Side-chain substitutions in a 71-residue minibinder against a bacterial ACB domain-containing protein

The target is an ACB domain-containing protein from bacteria, and its sequence, which may be one domain of a longer protein, is: MQKYIEKLKKLDEKSSEELISNGSEEHAIALINRLLINAKENVNIISSKLSLYNNSLVIGALKTALKNNVSIKLLLDDYADSGIDKGNEFLKICKENTGCNVKTYKQQLNAHIITRDGKAFRYCEKLGSNTAVASFNYPSVVKNADDKVFGKDSIFSNASNFCLS

The minibinder studied against it began as: SVEDAISLLFEFLKSGIDKDIDPEEIRAALDEQFDRFTGGADDSETFRRYYRRAELLINFYAFLNRLSERQ

Backbone model:
């Protein structure tokens, strides 16, 4: 675990193009934390449950990003059926902060995505896997994802504003 | 070396994606070239792990293409 965390830090600091994977929940959390803790401009997220985000490590990184005026977009897909925990603290912080724009989407997108600063990403196929691929430096694919999901005339622009009940 | 094979694999992927080649054509080409990337080595486990990262990247690219087709 410690070796994996140190590897992520080095690759991120060097803006390495290297493809990275994770095969465990603990590795996934470390990777998501690294993407958030080093965010400078924006973070864009697709998730249905935020299960990998609802822990003290990732929540701490979220708070740091918000203190640094990082803009955050969060798309909660399959919202009516996802079973997202109403007490999810990551979500509560996003709702309470003007630096976050949270929207819901009825359809299931079958993807867990986090992008950072137009440059870094993590992609996981949604069904039954914590296995993902990531890179700290792949601007063309990140721009493609950001434009299609979060840009003008995108899924996000047509999504519903989040309302906690 | 394994590092050289990984570099060749990644450059091959980037070339296909940058040229906007169909994801299934990229996948088929990688599958055909697997032995070339491994150099025929008996110990392909390390390279097979990295090859799976390539397949996941193709899946991401395919996902993004499907979003474009929702017109």
């Amino acid at each position: 675990m410690q070796k994996y965390i140190e590897k992520l830090k080095k690759l991120d600091e060097k803006s390495s193009e290297e493809l990275i994977s994770n095969g465990s929940e603990e590795h996934a959390i470390a990777l998501i934390n690294r993407l958030l803790i080093n965010a400078k401009e924006n973070v864009n997220i697709i998730s249905s449950k935020l299960s990998l985000y609802n822990n003290s490590l990732v929540i701490g990184a979220l708070k740091t990003a918000l203190k640094n005026n990082v803009s955050i977009k969060l798309l909660l897909d399959d919202y009516a059926d996802s079973g997202i925990d109403k007490g999810n603290e990551f979500l509560k912080i996003c709702k309470e902060n003007t630096g976050c724009n949270v929207k819901t989407y009825k359809q299931q997108l079958n993807a867990h995505i986090i992008t950072r600063d137009g440059k870094a990403f993590r992609y996981c196929e949604k069904l039954g896997s914590n296995t993902a691929v990531a890179s700290f430096n792949y601007p063309s694919v990140v721009k493609n994802a950001d434009d299609k999901v979060f840009g003008k005339d995108s899924i996000f622009s047509n999504a519903s504003n989040f309302c906690l009940s | 070396s394994v590092e050289d094979a990984i570099s060749l694999l990644f450059e091959f992927l980037k070339s296909g994606i940058d040229k906007d080649i169909d994801p299934e054509e990229i996948r088929a080409a990688l599958d055909e070239q697997f032995d070339r990337f491994t150099g025929g080595a008996d110990d392909s486990e390390t390279f097979r792990r990295y090859y799976r990262r390539a397949e996941l990247l193709i899946n991401f690219y395919a996902f993004l293409n499907r979003l474009s087709e929702r017109q």

All structures and outcomes described here were computed; none has been tested by experiment.

The first design carried Arg53Lys/Leu56Arg/Leu57Val, all in the binder's helix 3, and was compared with the starting sequence, the first reference. Arg53 hydrogen-bonded to target Ser21 and to the backbone of target Leu19, touched target Ile20, and lay near the like-charged target Lys7. Leu56 met target Ala132 and Val133, and Leu57 met target Leu19 and Tyr138. For the triple variant, predicted affinity increased relative to the reference, and all three substitutions were kept. Lys53 retained the bond to the Leu19 backbone but lost Ile20 and Ser21; Arg56 kept only Val133; Val57 added Val133 to its earlier contacts. Relief of the repulsion near Lys7 may have helped, though the substitutions were not separated.

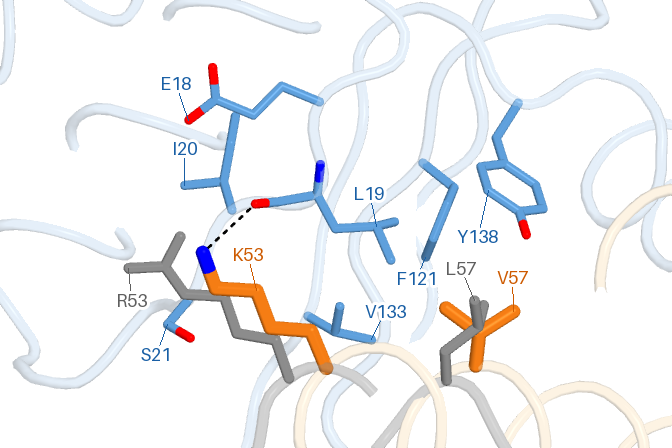
Arg53Lys and Leu57Val, with the old side chains gray, the new ones orange, and target residues including Leu19, Ser21, Val133 and Tyr138 blue. Throughout, dashed lines are the polar contacts of just the one model drawn; some don't hold up in repeat predictions, and the text doesn't count them.

The next design combined Lys14Ile in helix 1 with Asn59Phe/Leu64Tyr in helix 3. In the reference, Lys14 formed a salt bridge with target Glu17 and touched target Tyr138, Asn59 hydrogen-bonded to target Glu125, and Leu64 lay against target Asn144 and Ala145. The thing to know about this trio is that it was predicted to weaken the interaction with the target severely. The reference stood. The model no longer placed the binder reliably, so there are no new contacts to interpret. Loss of the polar partners of two acidic target residues is a plausible contributor.

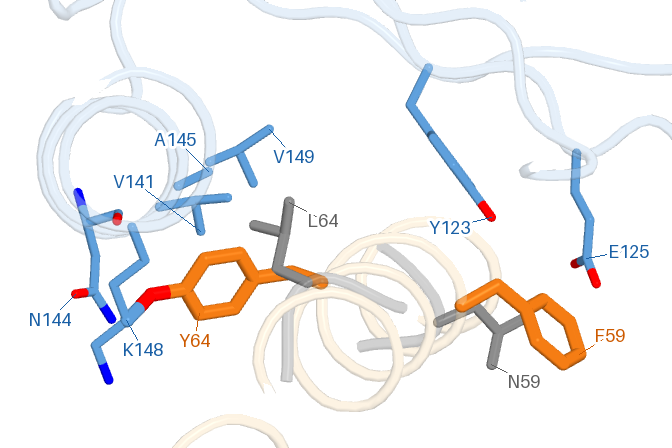
Leu64Tyr and Asn59Phe, drawn with target residues including Glu125, Asn144, Ala145 and Lys148.

Arg56Thr in helix 3 was then paired with Gln71Val in the loop at the binder's end. Arg56 touched target Val133, and Gln71 touched target Ser154. Arg56Thr/Gln71Val and the target: no appreciable effect expected, and the reference was unchanged. Thr56 kept Val133 and reached target Tyr123, while Val71 stayed on Ser154. Elsewhere, Val57 lost Val133 and Phe63 lost Tyr123. The small gains and losses may simply have balanced.

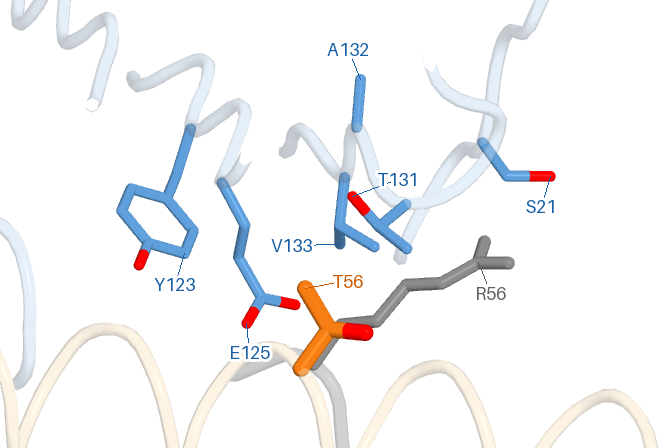
Arg56Thr, drawn with target residues including Tyr123, Thr131 and Val133.

Leu13Lys/Arg56Tyr followed. Leu13, in helix 1, was only marginally in contact with target Tyr138; Arg56 again touched Val133. Binding strength for this variant was computed to be far lower than for the reference, which was retained. Lys13 had no steady partner, whereas Tyr56 touched target Thr131 and Val133. The binder's unchanged Tyr61 gained hydrogen bonds to target Ser140 and the backbone of Val141, but Lys14 lost both its salt bridge with Glu17 and its contact with Tyr138. That lost charge pairing is consistent with the decline; which substitution caused it is unclear.

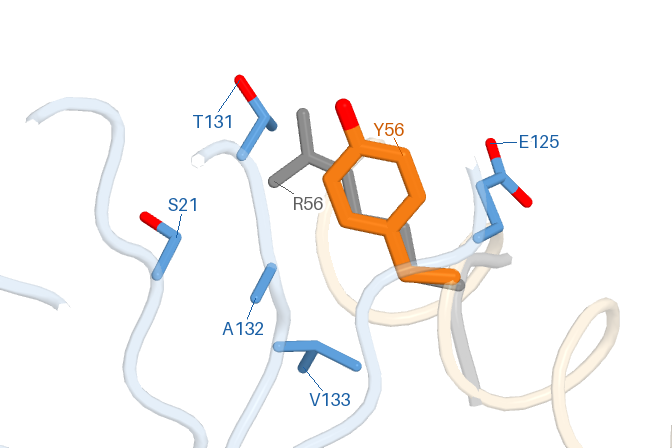
Arg56Tyr, drawn with target residues including Thr131, Ala132 and Val133.

Leu64Ala/Asn65Thr altered two neighbors in helix 3. Leu64 lay against target Asn144 and Ala145, and Asn65 hydrogen-bonded to target Lys148. For this variant, modelled affinity increased relative to the reference, and both substitutions were carried forward. Ala64 kept only Ala145, and Thr65 preserved the bond to Lys148. Around them, binder Ile17 and Phe60 gained contacts with Asn144 and Ala145 respectively, and Asp20 hydrogen-bonded to Asn144. The smaller side chain at position 64 may have let these neighbors come closer.

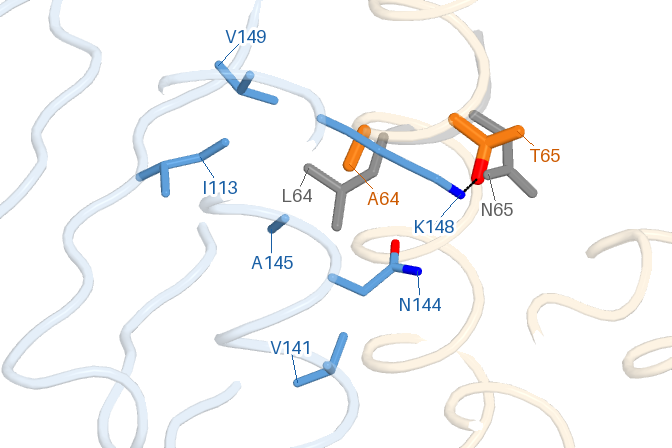
Leu64Ala and Asn65Thr, drawn with target residues including Asn144, Ala145 and Lys148.

The design after that carried Asn59Asp/Ser68Ala, also in helix 3. Asn59 hydrogen-bonded to target Glu125, and Ser68 touched target Lys148. The thing to know about this pair is that it was predicted to leave the interaction with the target about as it was, so neither was adopted. Asp59 gave up the hydrogen bond and placed a second negative charge near Glu125; Ala68 still touched Lys148. The contacts alone would have suggested some loss, and they do not explain its absence.

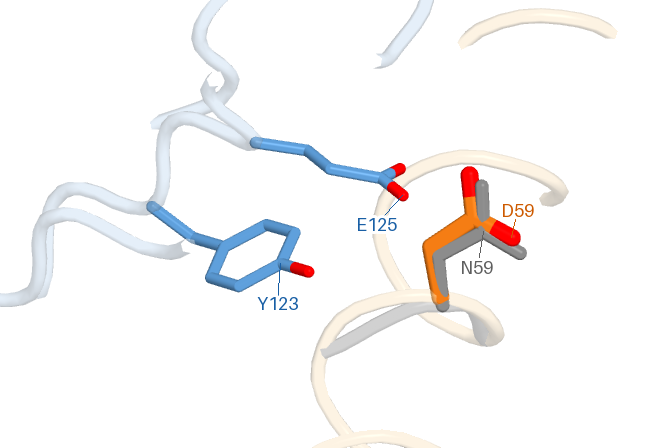
Asn59Asp, drawn with target residues Tyr123 and Glu125.

Phe10Thr/Asp18Leu changed helix 1. Phe10 lay against target Glu17 and Tyr138, while Asp18 was at the margin of target Ser140. Phe10Thr/Asp18Leu and the target: strongly unfavorable, by prediction, and the reference was kept. Thr10 retained only a marginal contact with Tyr138, and Leu18 had no steady one. Leu13 (through its backbone) and Tyr61 gained hydrogen bonds to Ser140, but Ile17 lost Ser140, Val141 and Asn144. The loss of that nonpolar anchor in helix 1 probably outweighed the gains.

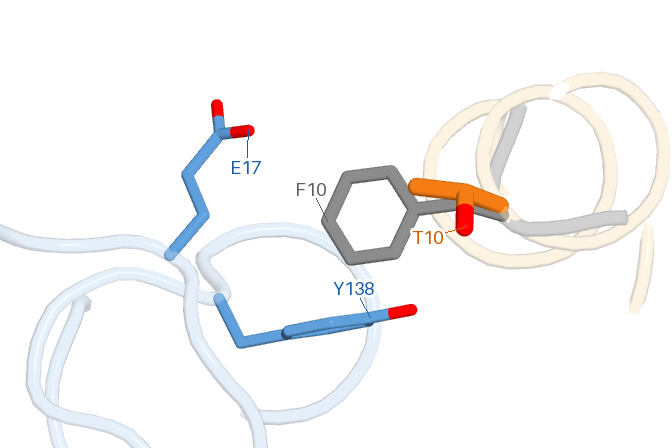
Phe10Thr, drawn with target residues Glu17 and Tyr138.

Arg56Val/Phe63Leu returned to helix 3. Arg56 touched target Val133; Phe63 sat among target Ile46, Leu109, Ala111, Ile113 and Tyr123. Binding strength for this variant was expected to be about level with that of the reference, which did not change. Val56 touched Tyr123, Thr131 and Val133, whereas Leu63 kept only Tyr123. The added contacts at position 56 may have offset those lost at 63.

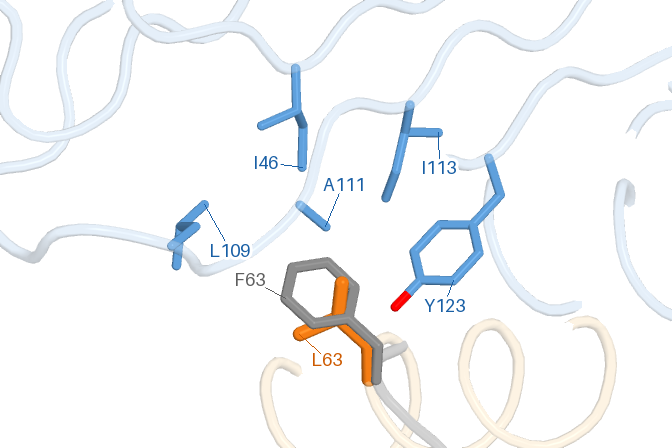
Phe63Leu, drawn with target residues Ile46, Leu109, Ala111, Ile113 and Tyr123.

Asn59Asp reappeared with Leu67Ala, near the end of helix 3, and Gln71Asn. Asn59 was bonded to target Glu125; Leu67 touched target Leu109, Val149 and Ile155; Gln71 touched target Ser154 and Ile155 and hydrogen-bonded to Asn158. For this variant, predicted affinity roughly matched that of the reference, and none of the three was kept. Asp59 touched Tyr123 but again lay near like-charged Glu125, and Ala67 kept only Ile155. Asn71 preserved Gln71's contacts and added a hydrogen bond to the backbone of target Asp153, which may have compensated for losses elsewhere, including Asp20's bond to Asn144.

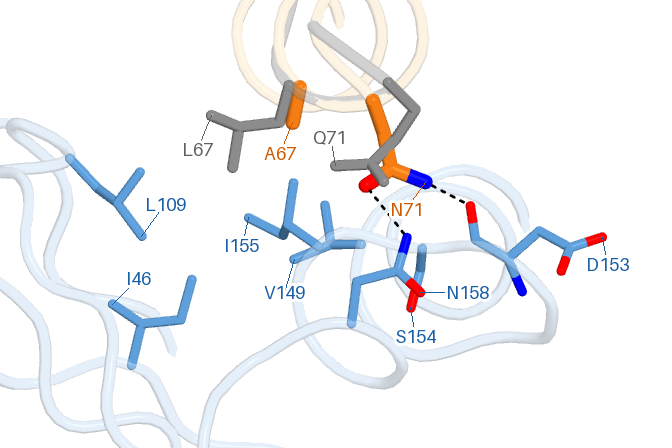
Gln71Asn and Leu67Ala, drawn with target residues including Leu109, Val149, Asp153, Ile155 and Asn158.

Phe10Leu/Leu67Glu came next. Phe10 touched target Glu17 and Tyr138, and Leu67 touched Leu109, Val149 and Ile155. The thing to know about this pair is that it was predicted to leave the interaction with the target nearly unaltered; the reference remained. Leu10 met Leu19 and Tyr138 only marginally, and Glu67 kept just Ile155. Arg56 gained Thr131, but Asp20 lost its bond to Asn144 and Phe63 lost Tyr123. These thinner contacts do not account for the level result.

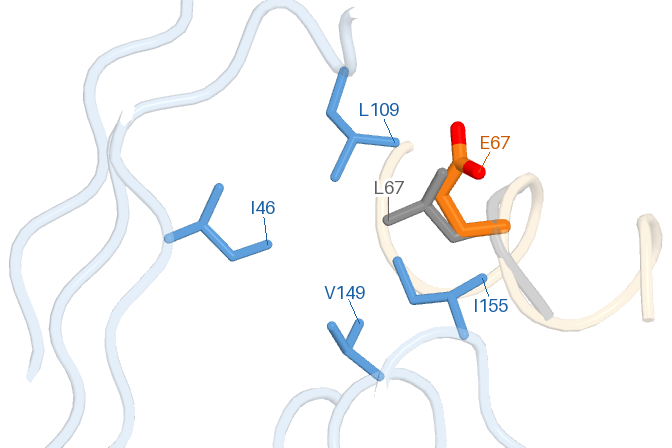
Leu67Glu, drawn with target residues Ile46, Leu109, Val149 and Ile155.

Tyr61Ile/Phe63Glu changed two more helix 3 positions. Tyr61 touched target Asn144, and Phe63 occupied its largely nonpolar surroundings of Ile46, Leu109, Ala111, Ile113 and Tyr123. Tyr61Ile/Phe63Glu and the target: unfavorable, according to the model, and the reference was retained. Ile61 kept Asn144 and added Val141, while Glu63 was left with Ala111 and Tyr123. Phe10 also lost both its target contacts. A negative charge in an oily region is the likeliest cause.

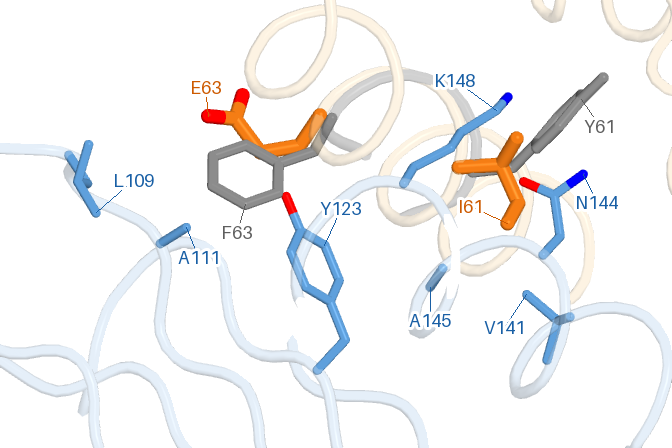
Phe63Glu and Tyr61Ile, drawn with target residues including Leu109, Ala111, Tyr123, Val141 and Asn144.

Phe37Leu/Lys53Ala/Gln71Asn spanned the binder. Phe37, in helix 2, had no steady target contact; Lys53 touched target Leu19 and hydrogen-bonded to its backbone; Gln71 touched Ser154 and Ile155 and bonded to Asn158. Binding strength for this variant was computed to be about level with that of the reference, so the reference was unchanged. Leu37 remained without a contact, and Ala53 kept Leu19 but not the hydrogen bond. Asn71 again gained the bond to the Asp153 backbone while keeping its other contacts, perhaps offsetting the loss at position 53.

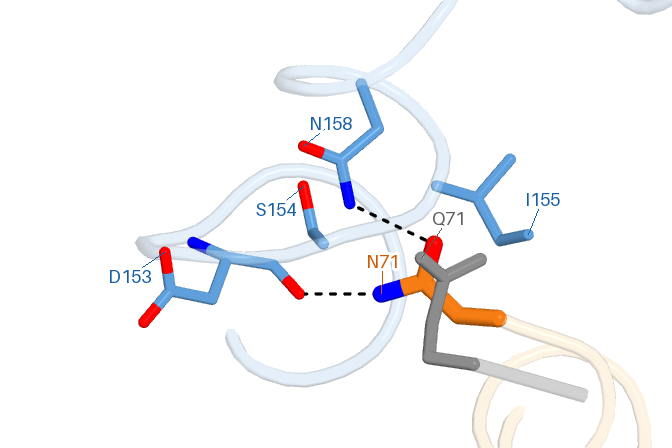
Gln71Asn, drawn with target residues Asp153, Ser154, Ile155 and Asn158.

Ile17Pro/Gln71Met was then examined. Ile17, in helix 1, touched target Ser140, Val141 and Asn144, and Gln71 had the contacts just described for it. For this variant, predicted affinity decreased greatly relative to the reference, which was kept. Pro17 retained only Ser140. Met71 touched Ser154, Ile155 and Asn158 without a hydrogen bond, and Phe10 lost Glu17 and Tyr138. Proline fits poorly within a helix, so disruption of helix 1 is a reasonable inference.

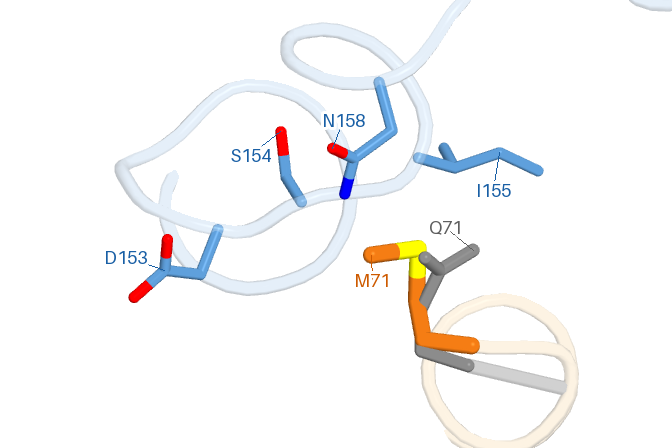
Gln71Met, drawn with target residues Asp153, Ser154, Ile155 and Asn158.

Arg56Asn/Phe60Asp/Phe63Arg altered three helix 3 positions together. Arg56 touched Val133; Phe60 was surrounded by target Ile113, Phe121, Tyr123, Val141 and Ala145; Phe63 lay among Ile46, Leu109, Ala111, Ile113 and Tyr123. The thing to know about this trio is that it was predicted to weaken the interaction with the target drastically, and the reference stood. No dependable complex was modelled, so new contacts cannot be described. Charged groups replacing two aromatic ones in a mostly nonpolar region probably contributed.

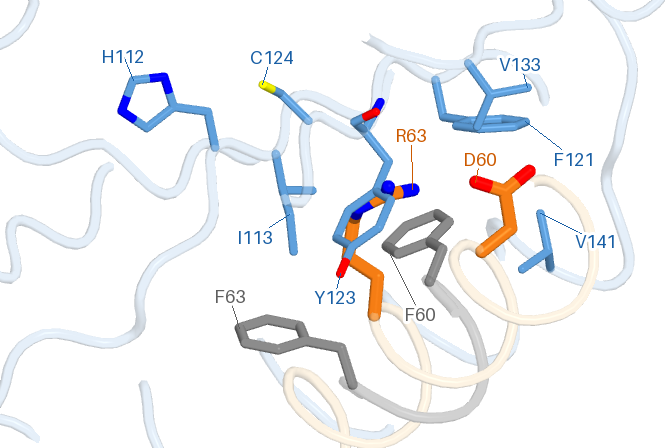
Phe60Asp and Phe63Arg, with the variant laid onto the earlier design's pose, near target residues including Ile113, Phe121, Tyr123 and Val141.

Phe10Asp/Gln71Asn joined the two ends of the binder. Phe10 touched target Glu17 and Tyr138, and Gln71 touched Ser154 and Ile155 and hydrogen-bonded to Asn158. Phe10Asp/Gln71Asn and the target: favorable, by prediction, and both substitutions entered the reference. Asp10 hydrogen-bonded to Tyr138, although it lay near like-charged Glu17. Asn71 kept its predecessor's contacts and added the bond to the Asp153 backbone, and Lys14 gained Ser140. The new polar contacts may explain the gain. Gln71Asn had brought no net improvement in two other combinations, which points toward Phe10Asp without proving its role.

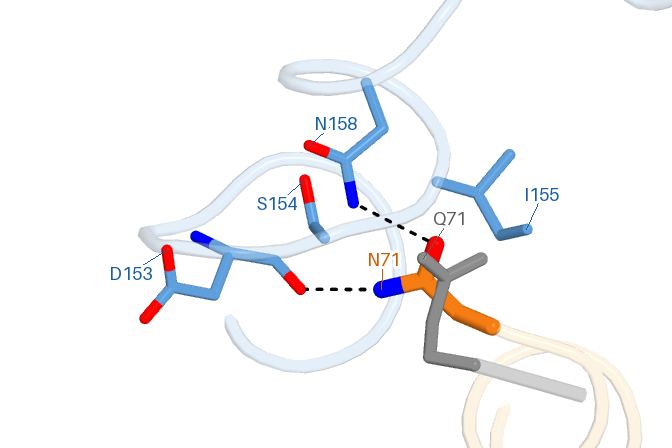
Gln71Asn, drawn with target residues Asp153, Ser154, Ile155 and Asn158.

Asp10Tyr/Phe60Pro was built on that reference. Asp10 hydrogen-bonded to Tyr138 near Glu17, and Phe60 touched Ile113, Phe121, Tyr123, Val141 and Ala145. Binding strength for this variant was expected to be far lower than for the reference, which was retained. The binder could not be placed with confidence, leaving no contacts to compare. Proline within helix 3, together with loss of the aromatic ring, is a likely contributor.

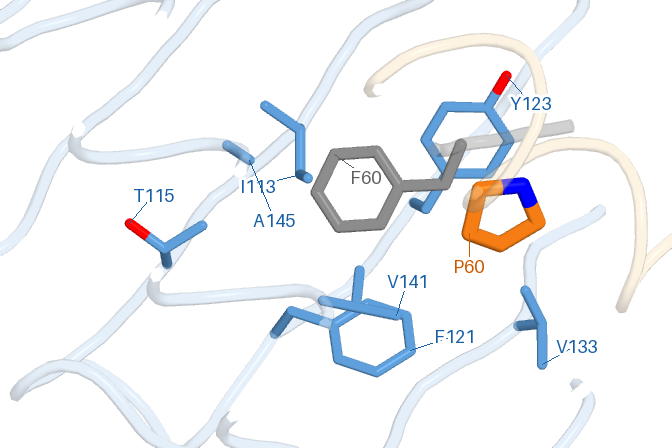
Phe60Pro, drawn with target residues including Ile113, Phe121, Tyr123, Val141 and Ala145.

The best design overall was therefore the one completed by Phe10Asp/Gln71Asn. It also carries Arg53Lys, Leu56Arg, Leu57Val, Leu64Ala and Asn65Thr, and its predicted binding is far stronger than that of the starting sequence: SVEDAISLLDEFLKSGIDKDIDPEEIRAALDEQFDRFTGGADDSETFRRYYRKAERVINFYAFATRLSERN

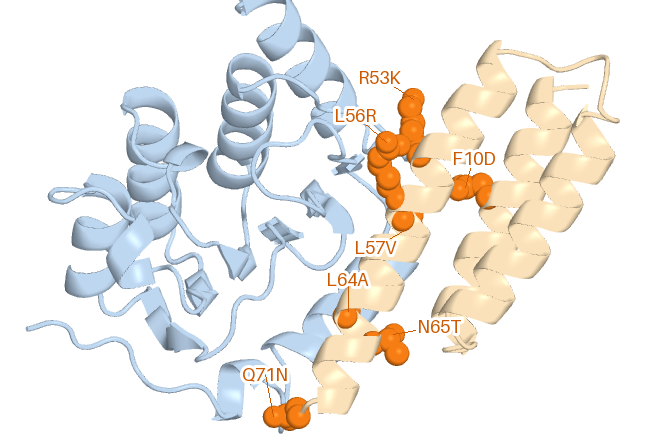
The whole complex, with the target pale blue, the binder pale orange, and the side chains that differ from the start shown as orange spheres.

Taken together, the predictions favor a nonpolar core on helix 3 with polar contacts around it. Position 60 calls for an aromatic residue facing target Ile113, Phe121, Tyr123, Val141 and Ala145; both designs that replaced Phe60, with aspartate or proline, fared very badly. Position 63 favors a nonpolar side chain: leucine was tolerated in its pairing, while both designs with a charge there lost ground. Position 64 appears to suit a small residue such as alanine, and valine serves at 57. In helix 1, Ile17 supplies nonpolar contact with Val141 and its neighbors, and proline is best avoided there. Lys14 pairs with target Glu17, Asp10 bonds to Tyr138, Thr65 to Lys148, and Asn71 to Asp153 and Asn158. Other positions seem more forgiving: 53, 59 and 67 each accepted changes without a clear predicted loss, as did 56 when given threonine or valine. Because every design combined substitutions, these preferences remain provisional, especially at positions 10, 14 and 64.